# A minibinder against the copper chaperone PCu(A)C

The binder covers a surface of PCu(A)C, a copper chaperone from Gammaproteobacteria, made of several β-strands and their adjoining loops. Methionines, histidines and other uncharged residues lie there among arginines and lysines.

Target sequence: MTRKWLLLLTAILPFSAAAVELRDPVVRGLPPGQKNTAAFFSVTNPSSQTVTLRAGTSDVAGRVEIHSNSQRNGMMAMRKEDSVAIAPGQTLDFVPGGYHLMLINLKQPLRHGERVHFSLLIDGDVVQVEAPVRSVLNEPASGRHHHHGGAH

Starting sequence of the 77-residue minibinder: MRKLRLEIIAATTGGREVSVEPEVDLDKADETVRLAVARAKGAGFDTVGTSVTEDSIILTLKDRDSDDEVTIAYALA

In silico complex, binder last:
């Protein structure tokens, strides 16, 4: 008769997963000839410590920058940020009305449905992100009224 | 009446700003583009290109003091 012993695994390494949680990444596609675009996502710091976010790099752009929204007197402007602090439990939104992650000097046109890569730095640690490209002009032609059509 | 919302706006490396409206009536796109170009020129940007379609407005500006380009994109709300 053979008996199996339960293999005891000792988790010796305290595993610090990436310090942030990133959701819903997308890179906007613009018409051909445009050299710059933006990436959008949400990033949450689930830890008990403030972390510092910086732009990393991208395989499709010459450089990556963080820009923040500034709104005065009903007008919109953006400012480059060298870094952004994310407080414990804070979610930072990279959205049209918020932060932009700018992809600058695109190496080639980005087409709807491509997958591209960029990185962020969290306290100096690299976080790799894969995102689909979505065109600003792309709206599916078939609305689901079960008619295949209808803008709006 | 369709409106376009600001989707993308960038700043330059030196922190020079261009201010734009957050929303544009498509019926007034040509006027809005002319005004935005004039405002950008006054702020120190030359216009590299403009594009107006049925569902987008894209401006490409160049900072006079650098090689930085600024992209401003409006899309359907």
């Amino acid at each position: 008769m053979t008996r199996k012993w339960l293999l005891l695994l000792t988790a010796i390494l305290p595993f610090s997963a990436a310090a942030v949680e990133l959701r819903d990444p997308v890179v906007r596609g613009l018409p051909p000839g445009q050299k710059n675009t933006a990436a959008f996502f949400s990033v949450t710091n689930p830890s008990s410590q403030t972390v510092t976010l910086r732009a990393g790099t991208s395989d499709v752009a010459g450089r990556v920058e963080i820009h923040s929204n500034s709104q005065r007197n009903g007008m919109m402007a953006m400012r480059k940020e060298d870094s952004v602090a994310i407080a414990p439990g804070q979610t930072l939104d990279f959205v049209p009305g918020g932060y932009h992650l700018m992809l600058i000097n695109l190496k080639q046109p980005l087409r709807h449905g491509e997958r591209v890569h960029f990185s962020l730095l969290i306290d100096g640690d690299v976080v790799q992100v894969e995102a689909p490209v979505r065109s600003v002009l792309n709206e599916p032609a078939s609305g689901r009224h079960h008619h295949h059509g209808g803008a709006h | 009446m369709r409106k376009l919302r600001l989707e993308i706006i960038a700043a330059t490396t030196g922190g020079r700003e261009v201010s734009v409206e957050p929303e544009v009536d498509l019926d007034k796109a040509d006027e809005t583009v002319r005004l935005a170009v004039a405002r950008a020129k006054g702020a120190g940007f030359d216009t590299v290109g403009t594009s107006v379609t049925e569902d987008s407005i894209i401006l490409t500006l160049k900072d006079r003091d650098s090689d930085d380009e600024v992209t401003i994109a409006y899309a359907l709300a």

The structures and effects on binding described here may be plausible, but all are computed and none is measured. Each round makes one or two replacements in the best design so far, called the reference, and is compared with it.

## The binder's first strand and the patch around target R28 and L30

Round 1 makes E7->Y/S19->M. Binder E7, on the first strand, forms a salt bridge with target R28, rests against P96 and has a backbone hydrogen bond with H100. Binder loop residue S19 touches target M75. The modelled interface deteriorates. Y7 hydrogen-bonds to target R28 and reaches V136, while M19 adds target A77. The extra packing may not repay the lost charge pair, though neither replacement is isolated.

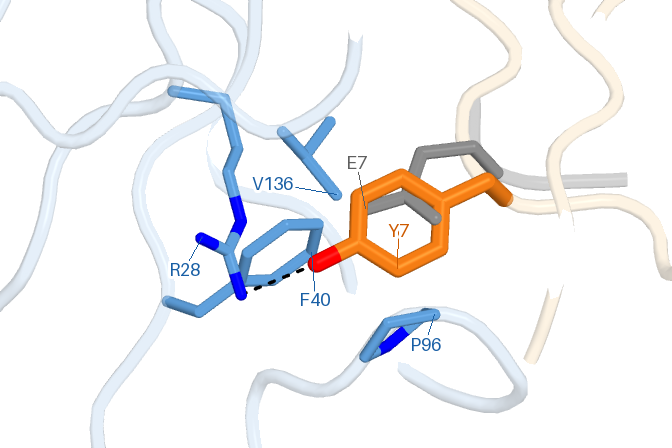
E7->Y, with the old side chain gray, the new one orange, and target R28, F40, P96 and V136 blue. These views use one predicted model apiece and draw its polar contacts as dashes; only those that persist from model to model count as bonds in the text.

Round 2 tries E7->A alone, changing the same partner of target R28. The variant is a poorer predicted binder. A7 only grazes target P96 and H100, which suggests that glutamate's charge, reach or both matter.

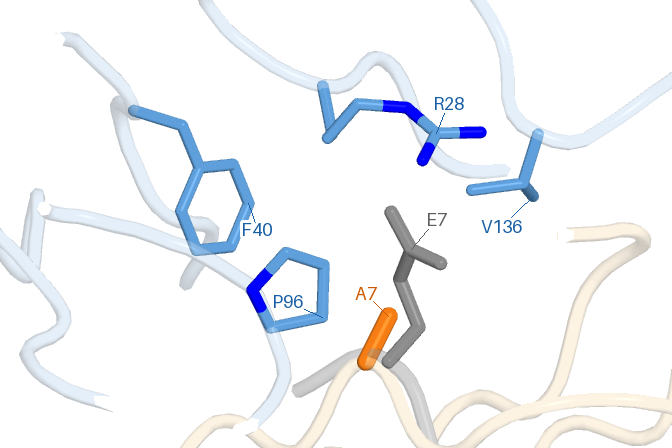
E7->A beside target R28, F40, P96 and V136.

Round 3, E7->D/S51->Q, shortens the acid facing target R28 and changes a third-strand serine with no steady target contact. The pair is predicted to diminish binding. D7 keeps the salt bridge but loses target P96 and H100, Q51 meets target P31, and binder D68 and E69 lose polar contacts. Charge alone may be insufficient at position 7, although Q51 could share the blame.

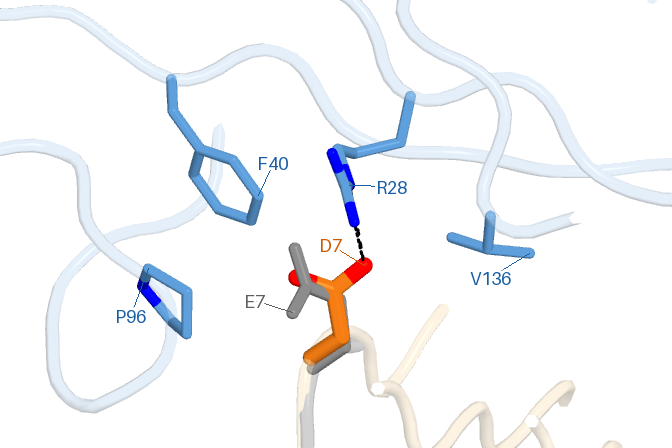
E7->D with target R28, F40, P96 and V136.

Round 4 makes I8->P/R39->I. Binder I8 lies against target R28 and L30, and R39, in the binder's first helix, against target M75. The variant is expected to be a far weaker binder. No reliable pose emerges. Proline lacks a backbone NH and plausibly distorts the strand, but its effect cannot be separated from that of I39.

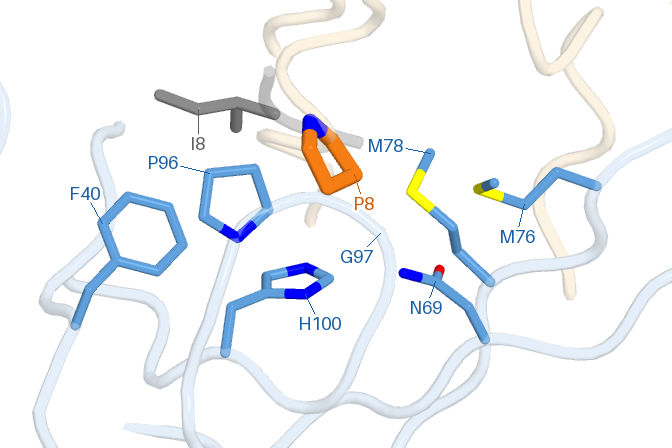
I8->P among target F40, M76, M78, P96 and H100.

Round 5 introduces A73->V on the binder's fifth strand, where alanine scarcely reaches target L30. The modelled interface improves, and this design becomes the reference. V73 now sits against L30, its two extra methyl groups probably filling a hydrophobic gap.

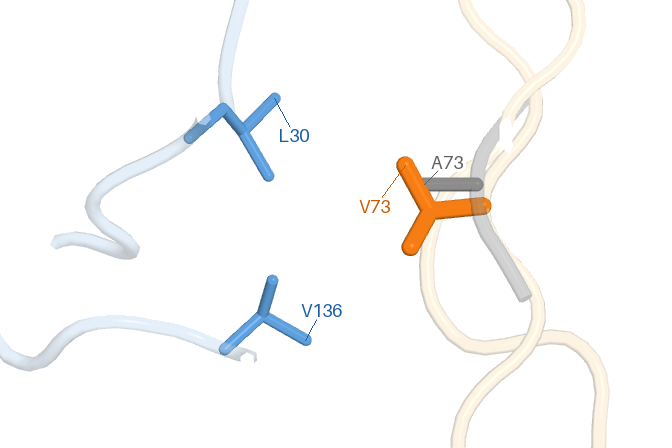
A73->V next to target L30 and V136.

## The first strand and the loops facing target H67 and M75

Round 6 combines two loop replacements, A11->E/E21->P. Binder A11 has a backbone hydrogen bond with target H67 and nestles against M78 and R79, while binder E21 touches target M75. The result is a poorer predicted binder. E11 makes only glancing contact with target N36, E65, H67 and I104. P21 keeps target M75, but binder S19 loses it. Glutamate may be too large for the alanine's niche.

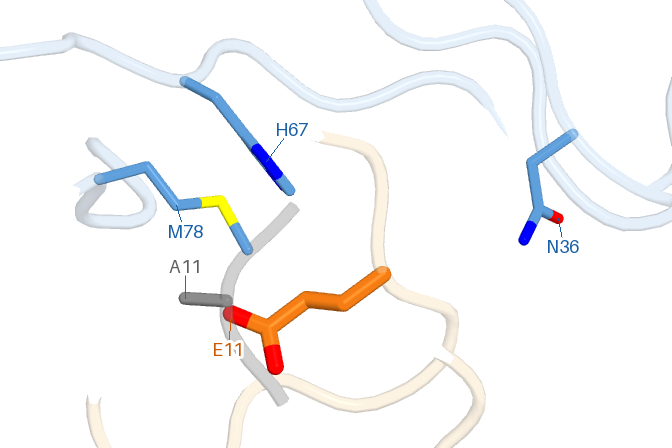
A11->E near target N36, H67 and M78, with the old binder laid onto the new pose.

Round 7 makes E7->T/I8->Q. In the current reference, E7 pairs with target R28 and contacts P96, V136 and H100, while I8 sits among target R28, L30, A38 and M102. Predicted binding diminishes sharply, and the binder cannot be placed with confidence. Removing a charge pair and putting an amide into a largely nonpolar pocket could both contribute.

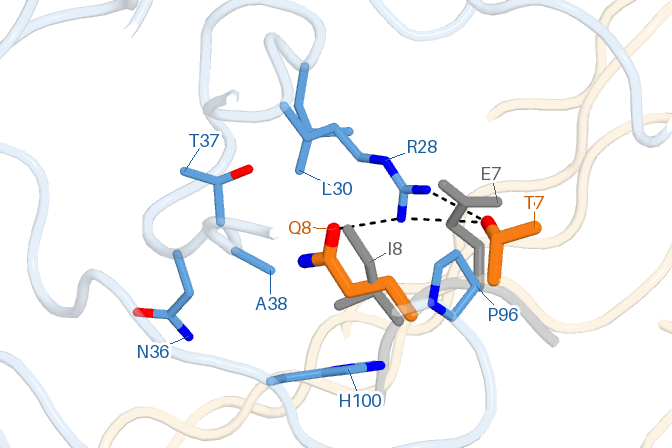
E7->T/I8->Q with target R28, L30, A38, P96 and H100.

Round 8 isolates A11->E, at the alanine that meets target H67, M78 and R79. This is expected to be a much weaker binder. There is no dependable pose, but the result supports the idea that a long, charged side chain fits badly here. The contacts do not explain why the penalty is milder alongside P21 in round 6.

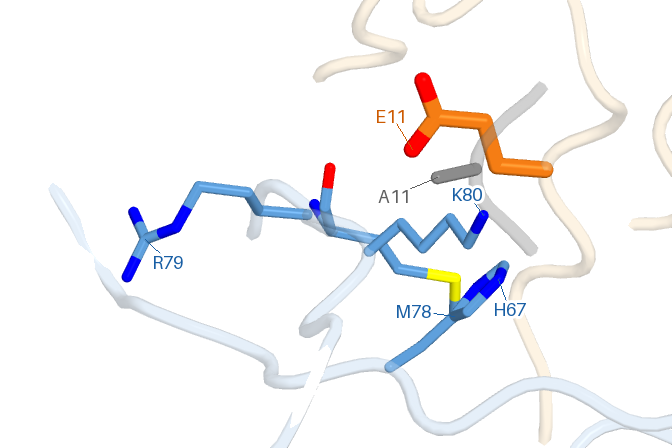
A11->E beside target H67, M78, R79 and K80.

Round 9 tries L6->R, at a first-strand leucine resting on target M76. The variant is a far poorer predicted binder, with no convincing placement on the target. Leucine suits the greasy methionine side chain, and a charged guanidinium group presumably cannot stand in for it.

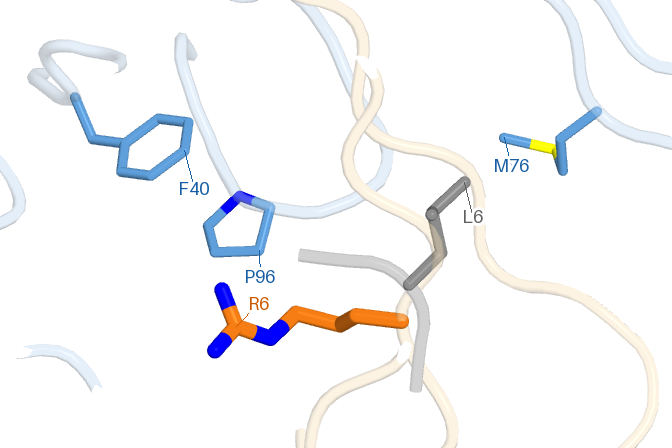
L6->R near target F40, M76 and P96, with the variant laid onto the earlier design's pose.

Round 10 takes E21->P by itself, in the binder loop touching target M75. The modelled interface deteriorates. P21 still meets M75, but binder R39 loses that methionine, A11 loses target R79, and D68 loses its salt bridge with target R63. A stiffer loop may shift how the whole binder sits.

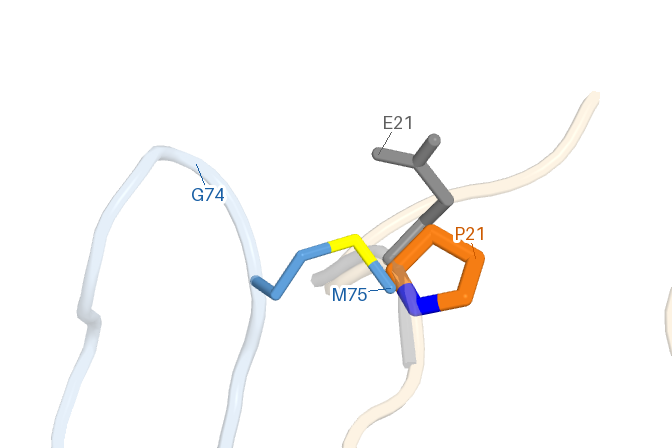
E21->P next to target G74 and M75.

Round 11 repeats E7->A, now with V73 present, at the glutamate contacting target R28, P96, V136 and H100. It is predicted to diminish binding greatly, and this time no trustworthy pose results. Loss of the salt bridge and its surrounding packing is again the likely cause, though the larger penalty is unexplained.

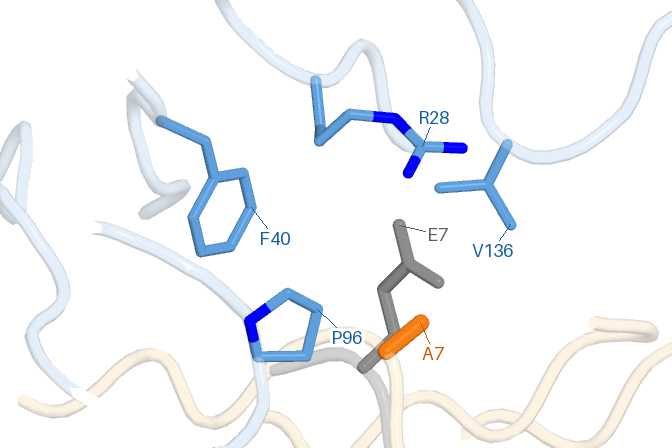
E7->A in the V73 design, with target R28, F40, P96 and V136.

## Around target K35, M102 and the M75 loop

Round 12 makes E69->R on the binder's fifth strand. E69 lies along target K35, forms a salt bridge with it and has a backbone hydrogen bond with target N36. The variant is expected to be a weaker binder. R69 merely brushes N36, and binder A11 and D68 lose target R79 and R63, respectively. Repulsion from the lysine is a reasonable explanation.

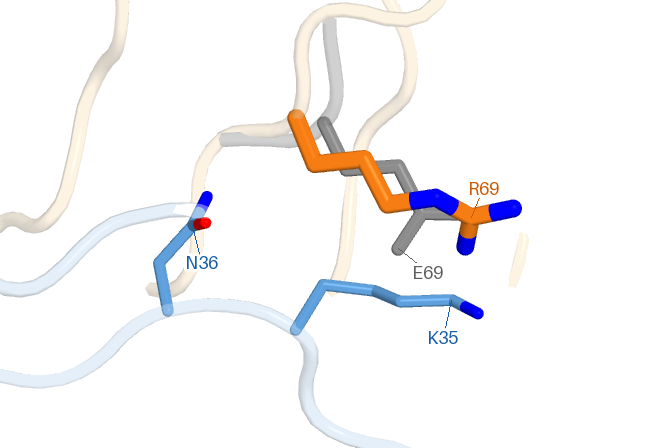
E69->R beside target K35 and N36.

Round 13 tries A10->V, just past the binder's first strand, where alanine touches target M102. The modelled interface deteriorates markedly. V10 keeps M102 and adds target N36, while neighbouring A11 loses target R79. These small changes hardly account for so large an effect, but a branched side chain may crowd the loop.

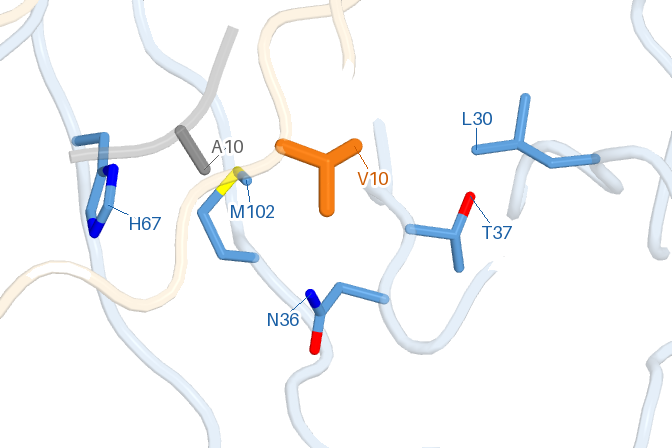
A10->V among target L30, N36, T37, H67 and M102.

Round 14, A10->I/R39->Y, changes binder residues that touch target M102 and M75, respectively. It gives a much poorer predicted binder, whose position on the target is uncertain. Isoleucine branches next to the backbone as valine does, so crowding would fit both rounds, although Y39 may also contribute.

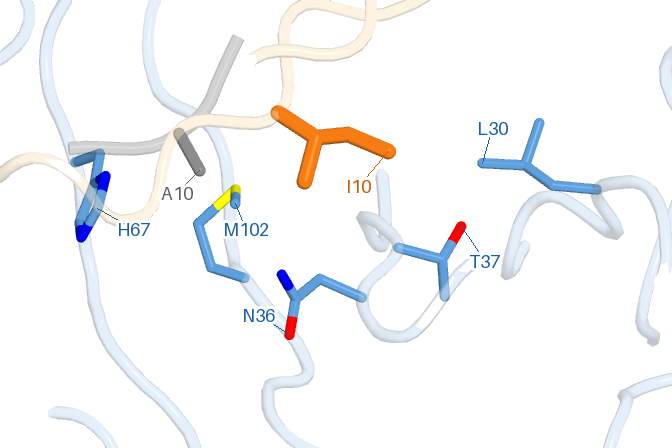
A10->I with target L30, N36, T37, H67 and M102.

Round 15 makes A10->S/S19->E, at binder loop residues lying against target M102 and M75, respectively. The pair is predicted to boost binding greatly, and both replacements join V73 in the reference. S10 retains target M102. E19 retains target M75 and gains a salt bridge with R72, while binder E7 loses its backbone hydrogen bond with target H100. The new charge pair is an attractive explanation, with serine small enough to fit at position 10, but neither replacement is tested alone.

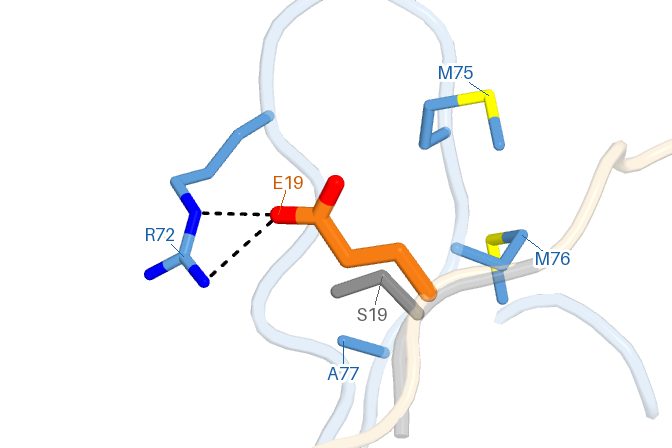
S19->E beside target R72, M75, M76 and A77.

## Hydrophobic contacts with target M78, M76 and L30

Round 16 tries I9->L on the binder's first strand. I9 leans on target M78 and has a backbone hydrogen bond with H100. Predicted binding is essentially unchanged, so the reference keeps I9. L9 preserves both contacts and adds target M76 and A77, while binder V20 gains packing with target M76 and E7 loses target V136. The gains and losses may roughly cancel.

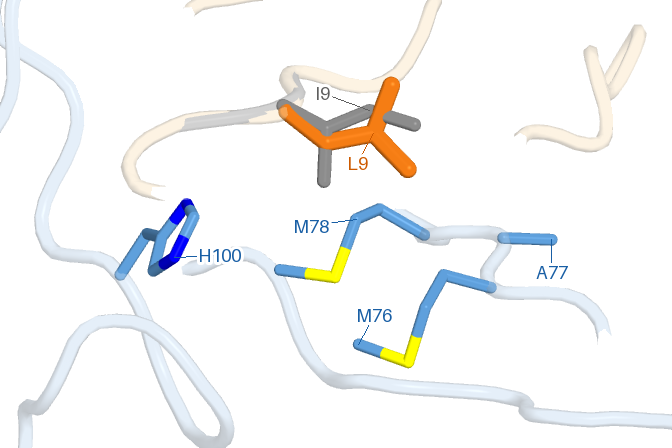
I9->L with target M76, A77, M78 and H100.

Round 17 makes I8->L/V20->F. I8 occupies the pocket of target R28, L30, A38 and M102, and binder loop residue V20 pairs backbone to backbone with target M76. The modelled interface deteriorates severely. F20 keeps the backbone bond, but L8 touches only target T37 and A38, and binder T71 loses its hydrogen bond with target N36. The pocket seems to prefer isoleucine's shape, though a cost from F20 cannot be excluded.

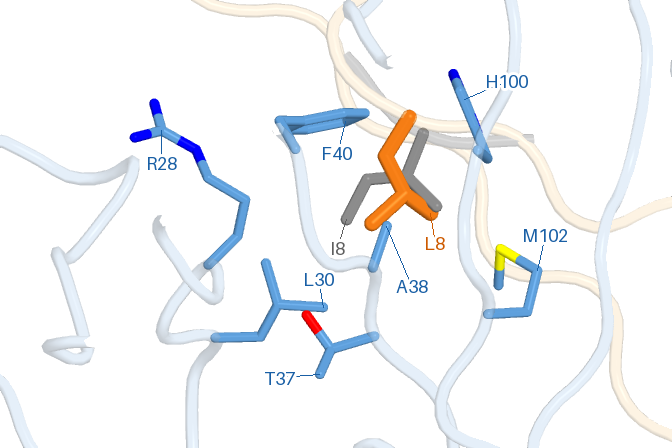
I8->L among target R28, L30, T37, A38 and M102.

Round 18, I9->L/V73->I, changes the binder residues resting on target M78 and L30, respectively. The variant is expected to be a far weaker binder. Both contacts survive, but L9 lacks the backbone bond with target H100, I8 loses target M102, and A11 loses target H67. Since I9->L alone is neutral, the larger I73 probably pushes the binder out of position, by itself or together with L9.

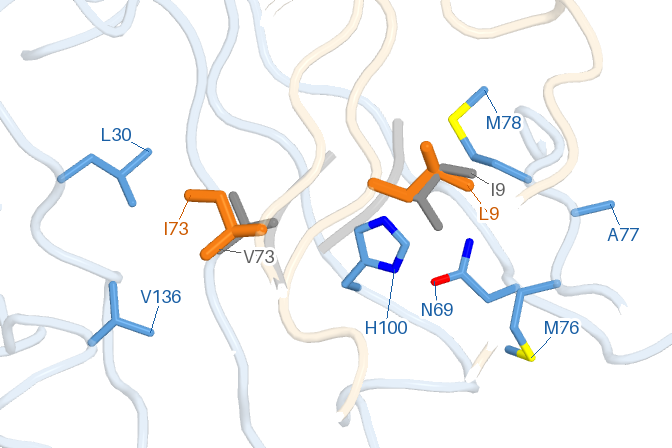
I9->L/V73->I with target L30, M76, A77, M78 and H100.

## The interface as a whole

The best design overall is that of round 15, which carries A10->S/S19->E/A73->V. It is a far better predicted binder than the start, and its interface is modelled with confidence.

Final sequence: MRKLRLEIISATTGGREVEVEPEVDLDKADETVRLAVARAKGAGFDTVGTSVTEDSIILTLKDRDSDDEVTIVYALA

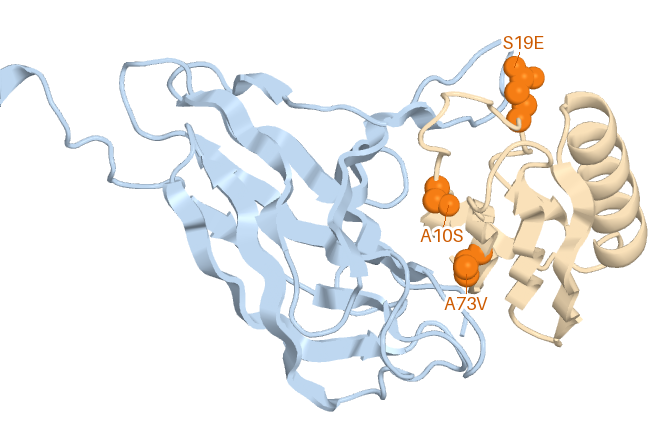
The final complex, with the target pale blue, the binder pale orange and the side chains that differ from the start as orange spheres.

The predictions favor an interface carried by binder positions 6 to 11. They prefer leucine at 6 against target M76, and glutamate at 7, long enough to pair with target R28 while touching P96 and V136. Isoleucine at 8 suits the pocket by target L30, A38 and M102. Position 9, on target M78, accepts isoleucine or, as a lone replacement, leucine. Small side chains are favored next: serine or alanine at 10 against target M102, and alanine at 11 against target H67.

Around this core, the predictions favor valine at binder position 73 for target L30, and glutamates at 19 and 69, near target R72 and K35. The evidence for E19 comes only in combination with S10. They argue against proline at 21, positive charge at 6 or 69, glutamate at 11 and β-branched residues at 10. Paired replacements also caution against changing I8 or enlarging V73. On this surface, a side chain that touches more of the target does not necessarily make a better predicted binder, especially when its neighbours lose their own contacts.